User: The target is bacterial 7,8-dihydroneopterin aldolase: MDIVFIKQLQVDTVIGVYDWEKSILQRLLLDLTLTTDNQRAAATDDIGLTLDYAVIAEKVTALITAQPIELIETVAERVAQMLLTDFATSKVEVTVSKPGAVAQALTVGVHIVRSANDIRPPRRSV
The starting design is a 91-residue minibinder: NNNSLNLDWDALAQEAIAAVKEFAREYGDKTLKDQLGTIGLVLQQNGIDGPFIDEVVKEELKEVKAAGIEELSDENIESHMKKVRAKFEAQ

This is the structural model for those sequences.
Amino acid sequence: MDIVFIKQLQVDTVIGVYDWEKSILQRLLLDLTLTTDNQRAAATDDIGLTLDYAVIAEKVTALITAQPIELIETVAERVAQMLLTDFATSKVEVTVSKPGAVAQALTVGVHIVRSANDIRPPRRSV
Amino acid sequence: NNNSLNLDWDALAQEAIAAVKEFAREYGDKTLKDQLGTIGLVLQQNGIDGPFIDEVVKEELKEVKAAGIEELSDENIESHMKKVRAKFEAQ
Repeated sequence: MDIVFIKQLQVDTVIGVYDWEKSILQRLLLDLTLTTDNQRAAATDDIGLTLDYAVIAEKVTALITAQPIELIETVAERVAQMLLTDFATSKVEVTVSKPGAVAQALTVGVHIVRSANDIRPPRRSV
Repeated sequence: NNNSLNLDWDALAQEAIAAVKEFAREYGDKTLKDQLGTIGLVLQQNGIDGPFIDEVVKEELKEVKAAGIEELSDENIESHMKKVRAKFEAQ
């Protein structure tokens, strides 16, 4: 299985649980890994058969910045769910880092792994 | 009584003033909450914890509104930072 990845996607957004955080932009850094099969796209040199990382970055940024979010765990979960829903991928890994949140650490963050079986849509009634 | 973070409070006050000015330049600012929140980020980046920051921001917002201040001057920020120091060193 192949991957498409983005490293250190920078998103400036309102994030955090404290009232003082709700008035400012803070930087999040995202690492994204989407499992896919690149063989068909490579065989025909066809961008329509692969994951478009520019579109991924745009949609992830729009999702995170659409409204204030308190927890980076929520950011990671929502990004993973959107990627699995909107892109042809069976498995995603999402790391959300909040540099500077702990002064003695270069960064802190969360890492999650989600697969398509974790979010199977409900069946329609007959 | 002394701080365990060994903070340079004069330097922090100047960093806070600079950060408020940069926030205004970049984002168009300008509420008291925006200014105090920006100062809060400077405090966090220097190792002061979130619950303490939330408390001093809420206290200062109440005080400056009662004084009829609509926007923090450099002198207001310096005064705020002196209060923050006093409270930090008292815990």
Where do they meet?

Reply: Binder helix 1 rests F23 and Y27 against target loop residues I24 and L25. Helices 2 and 3 surround the target's helical W20, and helix 3 also reaches target Y18 and D19. All structures and binding outcomes here are computed predictions, not measurements.

User: The start is our current lead, and its L41, in helix 2, lies against target W20 and I24. Is L41A expected to keep, gain or lose binding?

Reply: It is likely to lose binding. No reliable pose emerges, but alanine is probably too short to span those two hydrophobic side chains.

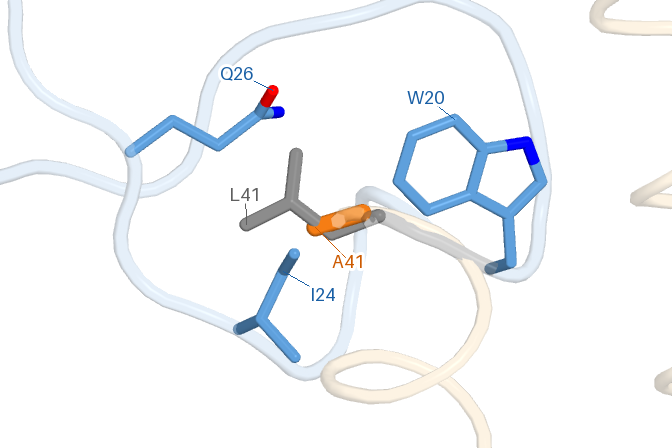
L41A with target W20, I24 and Q26, showing the old side chain in gray, the new in orange and target residues in blue. Only one of the repeated predictions is pictured each time, with dashes for its possible hydrogen bonds; the discussion ignores those that don't recur across predictions.

User: D54, in helix 3, touches target W20 and hydrogen-bonds to the backbone of target D19, despite their like charges. Does D54M change the binder's hold?

Reply: Yes, the predicted hold loosens. The mutant's placement is uncertain, though methionine's side chain is poorly suited to replace that hydrogen bond.

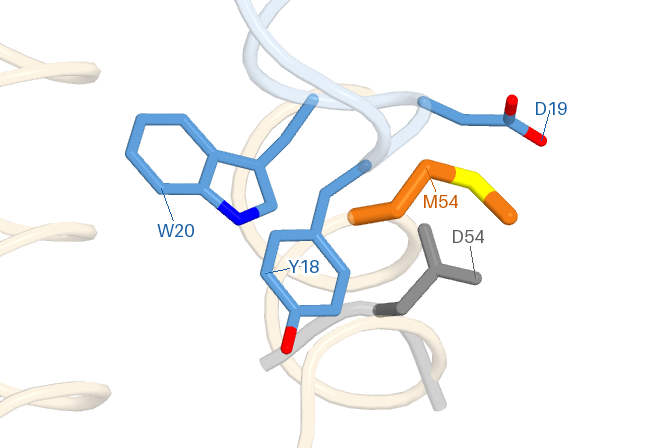
D54M with target Y18, D19 and W20.

User: G40, in helix 2, grazes target W20. Would G40W bind less well than the current lead?

Reply: Yes, it is predicted to bind less well. No clear binding position emerges, perhaps because a bulky ring has no room here.

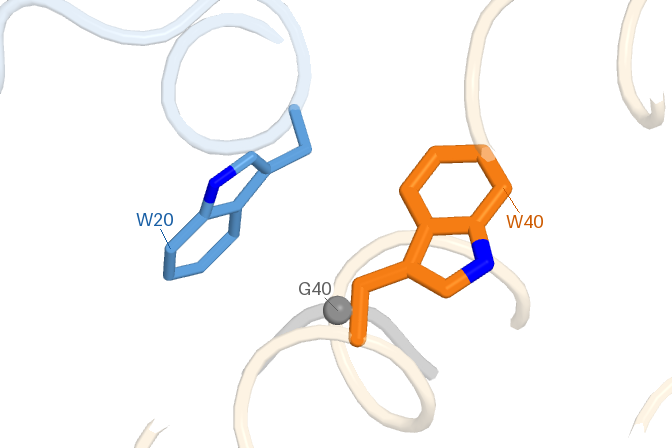
G40W beside target W20.

User: In helix 1, F23 contacts target I24, while E26 has no consistent partner on the target. Classify the effect of F23Y/E26K on binding.

Reply: Greatly increased, by prediction, making this the current lead. Y23 keeps the I24 contact and adds a hydrogen bond to the backbone of target L25. K26 forms a salt bridge with target D12 but sits near the positive target R27. Either swap could contribute, and this mutant cannot separate them.

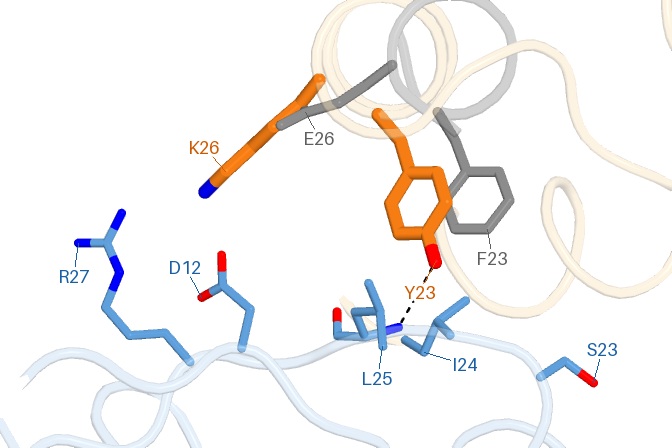
F23Y/E26K with target D12, S23, I24, L25 and R27.

User: G37, in helix 2, brushes target W20 and I24. Should G37N keep, gain or lose binding?

Reply: It is likely to lose binding. N37 touches target W20 and hydrogen-bonds to its backbone, and both N37 and binder D34 bond to target S23. However, binder Q44 loses target A101 and binder V57 loses W20, suggesting that the added side chain disturbs nearby packing.

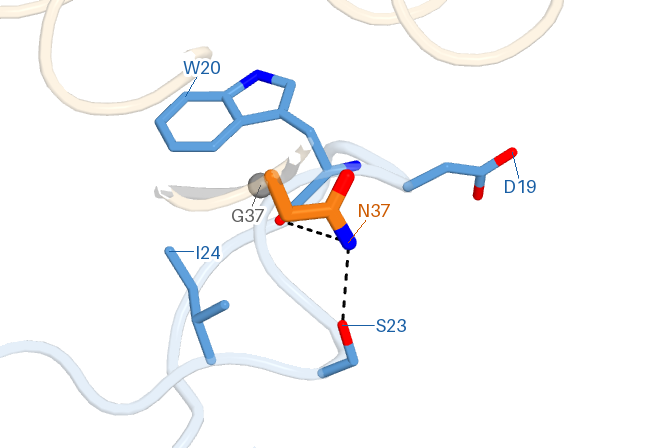
G37N with target D19, W20, S23 and I24.

User: Further along helix 2, Q44 rests on target W20 and A101, and Q45 skims target G100 and A103. Does Q44M/Q45M hold on any differently?

Reply: Yes, its modelled hold is weaker. M44 keeps W20 but loses A101, while M45 remains peripheral. That lost contact may matter, although neither swap is isolated.

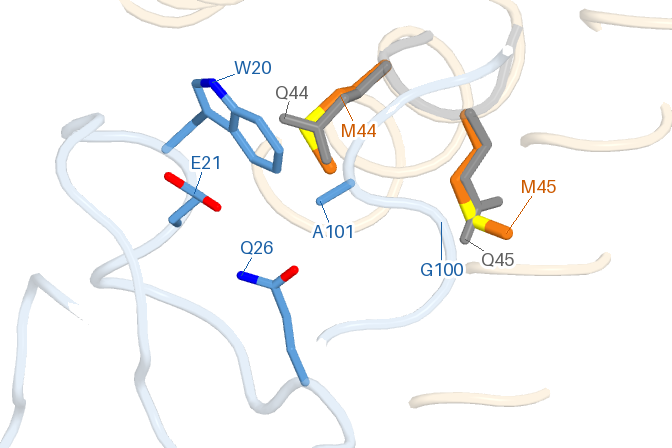
Q44M/Q45M with target W20, E21, Q26, G100 and A101.

User: Would Q45N alone, shortening the side chain that skims target G100 and A103, bind less well than the current lead?

Reply: Yes, less well in the prediction. N45 makes the same faint contacts, so they do not explain the drop.

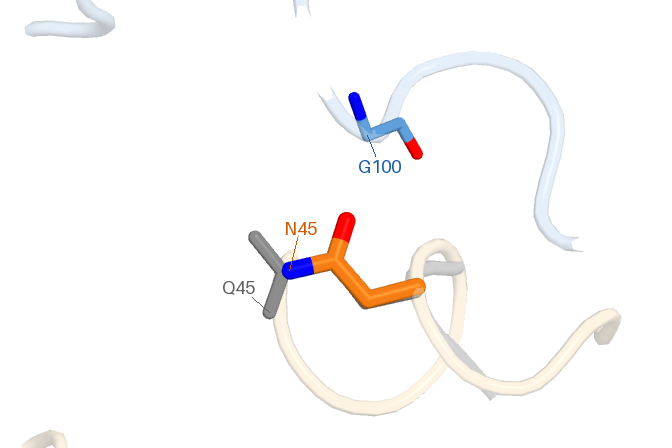
Q45N beside target G100.

User: In the current lead, D54 touches target Y18 and hydrogen-bonds to the backbone of target D19 and W20. How would you classify binding with D54N?

Reply: Predicted to decrease. N54 retains only the D19 bond, although binder Q45 settles against target G100. Aspartate's two acceptor oxygens probably suit this backbone well enough to outweigh repulsion from D19.

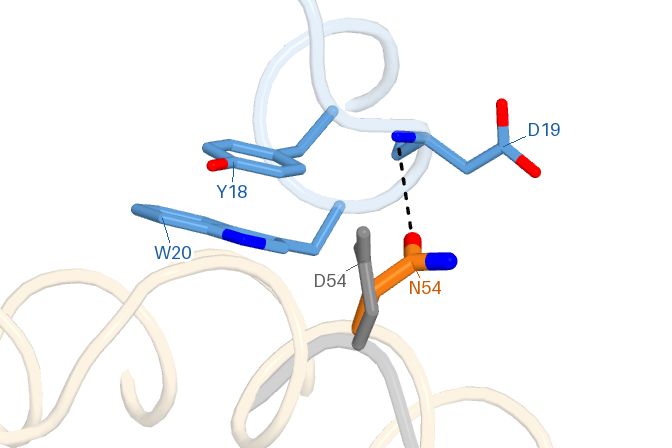
D54N with target Y18, D19 and W20.

User: What is expected when D54V puts valine in place of that same backbone-bonding aspartate?

Reply: A large loss of binding is likely. There is no dependable pose, but valine's side chain cannot hydrogen-bond, and its branching may also strain the helix.

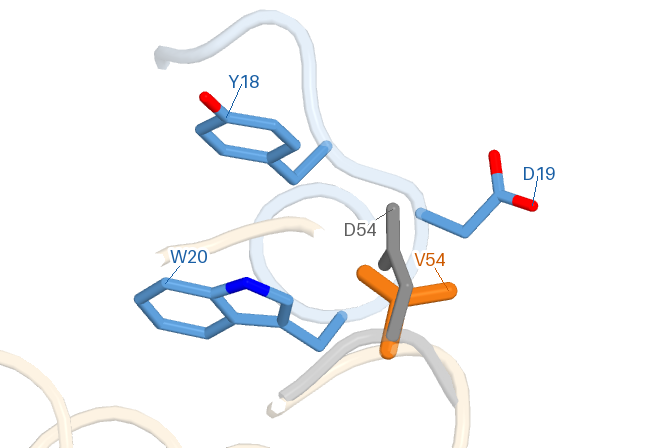
D54V laid onto the earlier design's pose, with target Y18, D19 and W20.

User: P51, early in helix 3, leans on target Y18. With P51H, does the binder hold on differently?

Reply: Yes, it is predicted to hold on better and becomes the current lead. H51 only brushes Y18, but the backbone of binder G50 gains a hydrogen bond to target W20, and binder Q45 meets target G100. Removing the rigid proline may let the helix settle more favorably.

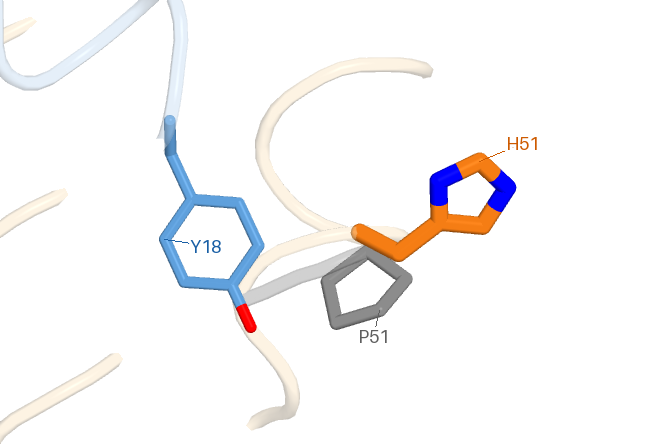
P51H beside target Y18.

User: Y23 contacts target I24 and bonds to the backbone of target L25. Would Y23D bind less well than the current lead?

Reply: Yes, far less well, as modelled. D23 has no lasting target contact, and binder Y27 loses its packing against target D12, though binder D54 gains target W20. Aspartate seems too short and polar for this hydrophobic patch.

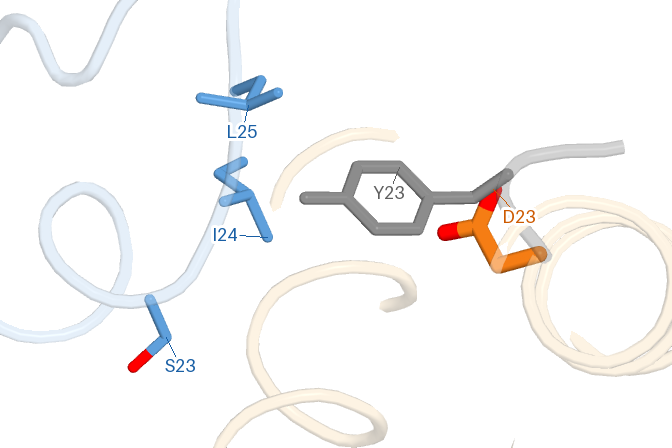
Y23D with target S23, I24 and L25.

User: D34, in helix 2, grazes target S23 and I24, while I53, in helix 3, presses against target W20. Classify the effect of D34F/I53E.

Reply: Predicted binding is sharply decreased, with no trustworthy pose. Placing a charge against W20 is a plausible cause, but the bulky F34 could also contribute.

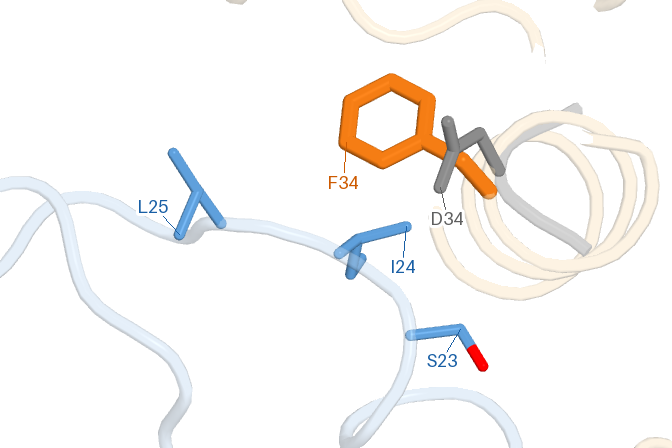
The D34F swap with target S23, I24 and L25.

User: D34A trims that same aspartate at the edge of target S23 and I24. Is it expected to keep, gain or lose binding?

Reply: It is likely to gain a great deal, and it becomes the current lead. A34 still only grazes those residues, while binder D54 adds packing against target W20. The contacts explain little of so large a gain. Alanine may stabilize the helix or avoid the cost of partly burying a charge.

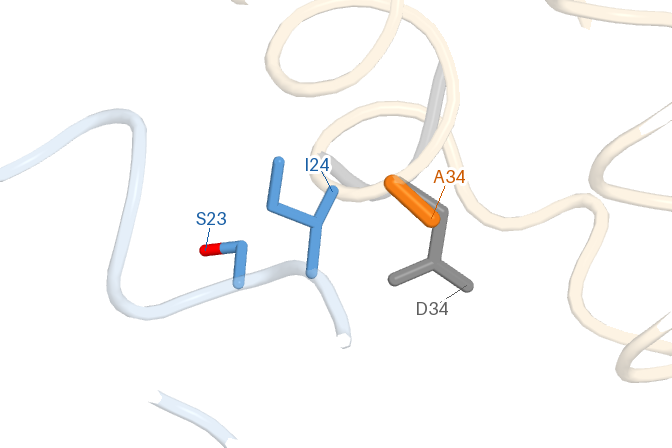
D34A with target S23 and I24.

User: Binder loop residue D49 and nearby H51 both lightly touch target Y18. Does D49S/H51K alter the hold?

Reply: Not really; the predicted hold is about the same, so the current lead stays. S49 has no steady partner and K51 still brushes Y18, suggesting that these side chains contribute little directly.

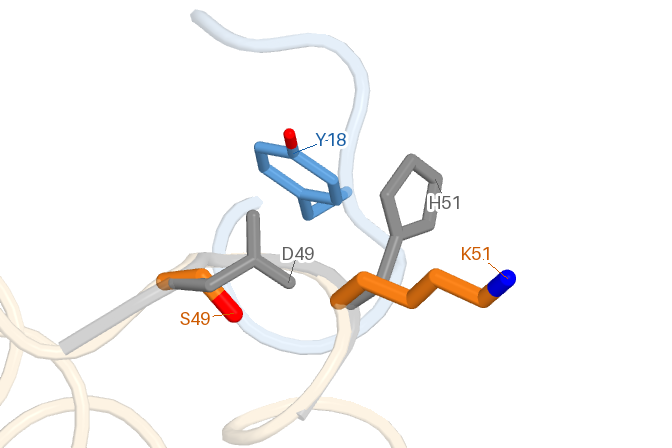
D49S/H51K beside target Y18.

User: K26 now sits near the like-charged target R27, without a steady salt bridge. Would K26E bind less well than the current lead?

Reply: No, it is expected to bind about as well, and K26 stays. E26 pairs with R27 but lies near the negative target D12. Either charge meets one favorable and one unfavorable neighbor, which points to Y23 as the source of the earlier joint gain.

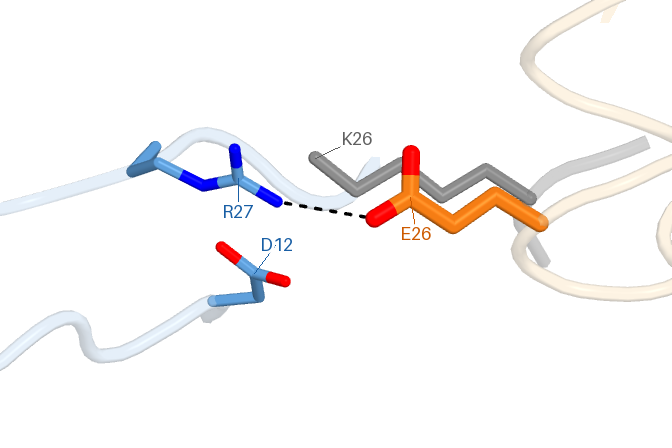
K26E with target D12 and R27.

User: Y23F removes the hydroxyl that bonds to the backbone of target L25, leaving the ring that meets target I24. How do you classify it?

Reply: Computed binding is decreased. F23 keeps I24 but loses the bond, supporting a role for the hydroxyl. Binder Q44 and D54 also lose packing against target A101 and D19, respectively, while binder K58 gains a salt bridge to D19.

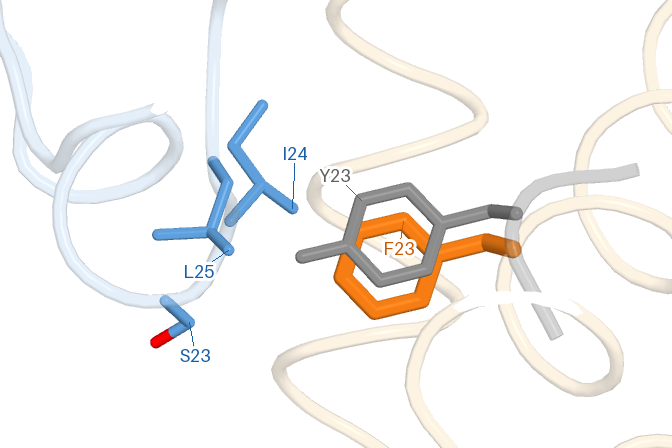
Y23F with target S23, I24 and L25.

User: D54 now nestles against target Y18, D19 and W20, with both backbone bonds intact. Should D54M keep, gain or lose binding in this setting?

Reply: It is likely to lose heavily, and no convincing pose emerges. As with the other swaps here, giving up aspartate's hydrogen-bonding pattern is the probable cost.

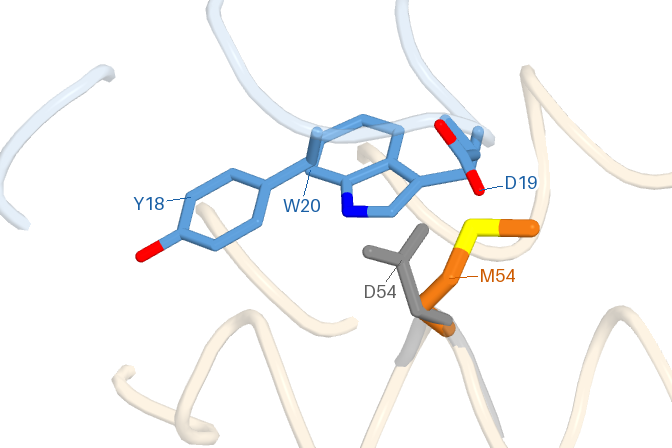
D54M laid onto the earlier design's pose, with target Y18, D19 and W20.

User: G40 still makes only glancing contact with target W20. Does G40M hold the target any differently?

Reply: Yes, the predicted hold is much weaker. M40 lies against W20, but binder G50 loses its bond to that residue, binder D54 its bond to target D19, and binder Q44 its contact with target A101. Together with G40W, this suggests that bulk here wedges the interface apart.

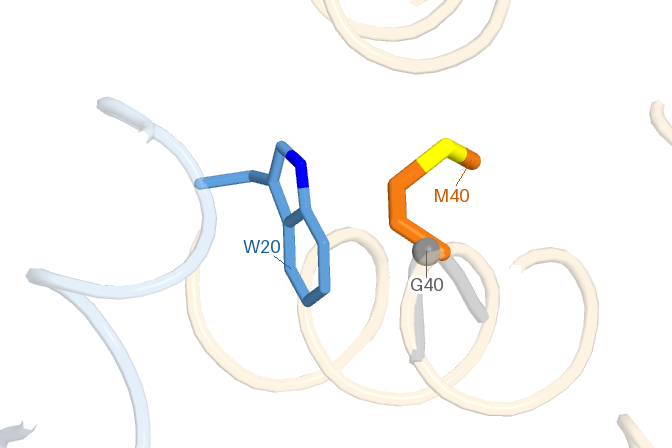
G40M beside target W20.

User: Would Y23M, replacing the tyrosine that meets target I24 and the L25 backbone, bind less well than the current lead?

Reply: Yes, weaker binding is predicted. M23 merely brushes L25, and binder Q44 loses target A101, although binder K58 gains packing and a salt bridge with target D19. Hydrophobicity alone apparently cannot replace tyrosine's ring and hydroxyl.

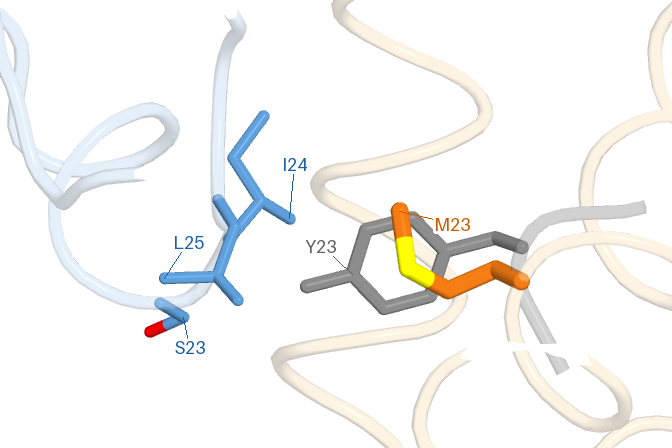
Y23M with target S23, I24 and L25.

User: Which design ranks best overall?

Reply: The F23Y/E26K/D34A/P51H mutant, predicted to bind far better than the start, with a confidently modelled interface. Its sequence is: NNNSLNLDWDALAQEAIAAVKEYARKYGDKTLKAQLGTIGLVLQQNGIDGHFIDEVVKEELKEVKAAGIEELSDENIESHMKKVRAKFEAQ

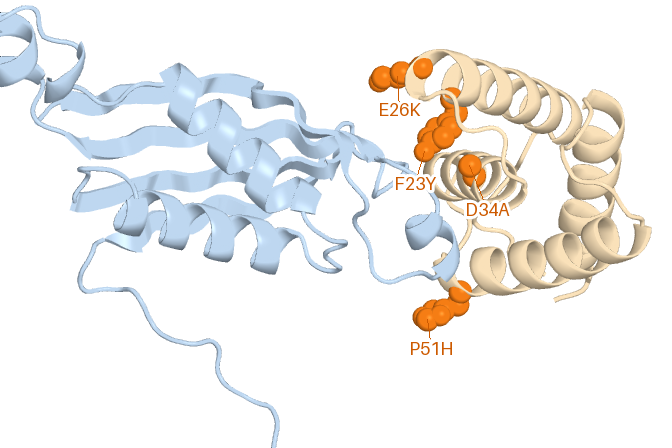
The whole final complex, with the target pale blue, the binder pale orange and side chains that differ from the start as orange spheres.

User: What does this target want from a binder?

Reply: The predictions favor a snug enclosure for target W20, formed by the binder's hydrophobic L41, I53 and V57 together with Q44. They also favor hydrogen bonds to the target's backbone: aspartate at binder position 54 for target D19 and W20, and tyrosine at 23 for target L25, with its ring against target I24. Binder Y27 extends that patch to target D12.

Around these anchors, the predictions prefer alanine over aspartate at 34, glycine at 37 and 40, glutamine at 45, and histidine over proline at 51, while position 26 tolerates either charge. They argue against shrinking L41, replacing Y23 or D54, or adding bulk where helix 2 passes close to target W20, even when that bulk makes new contacts.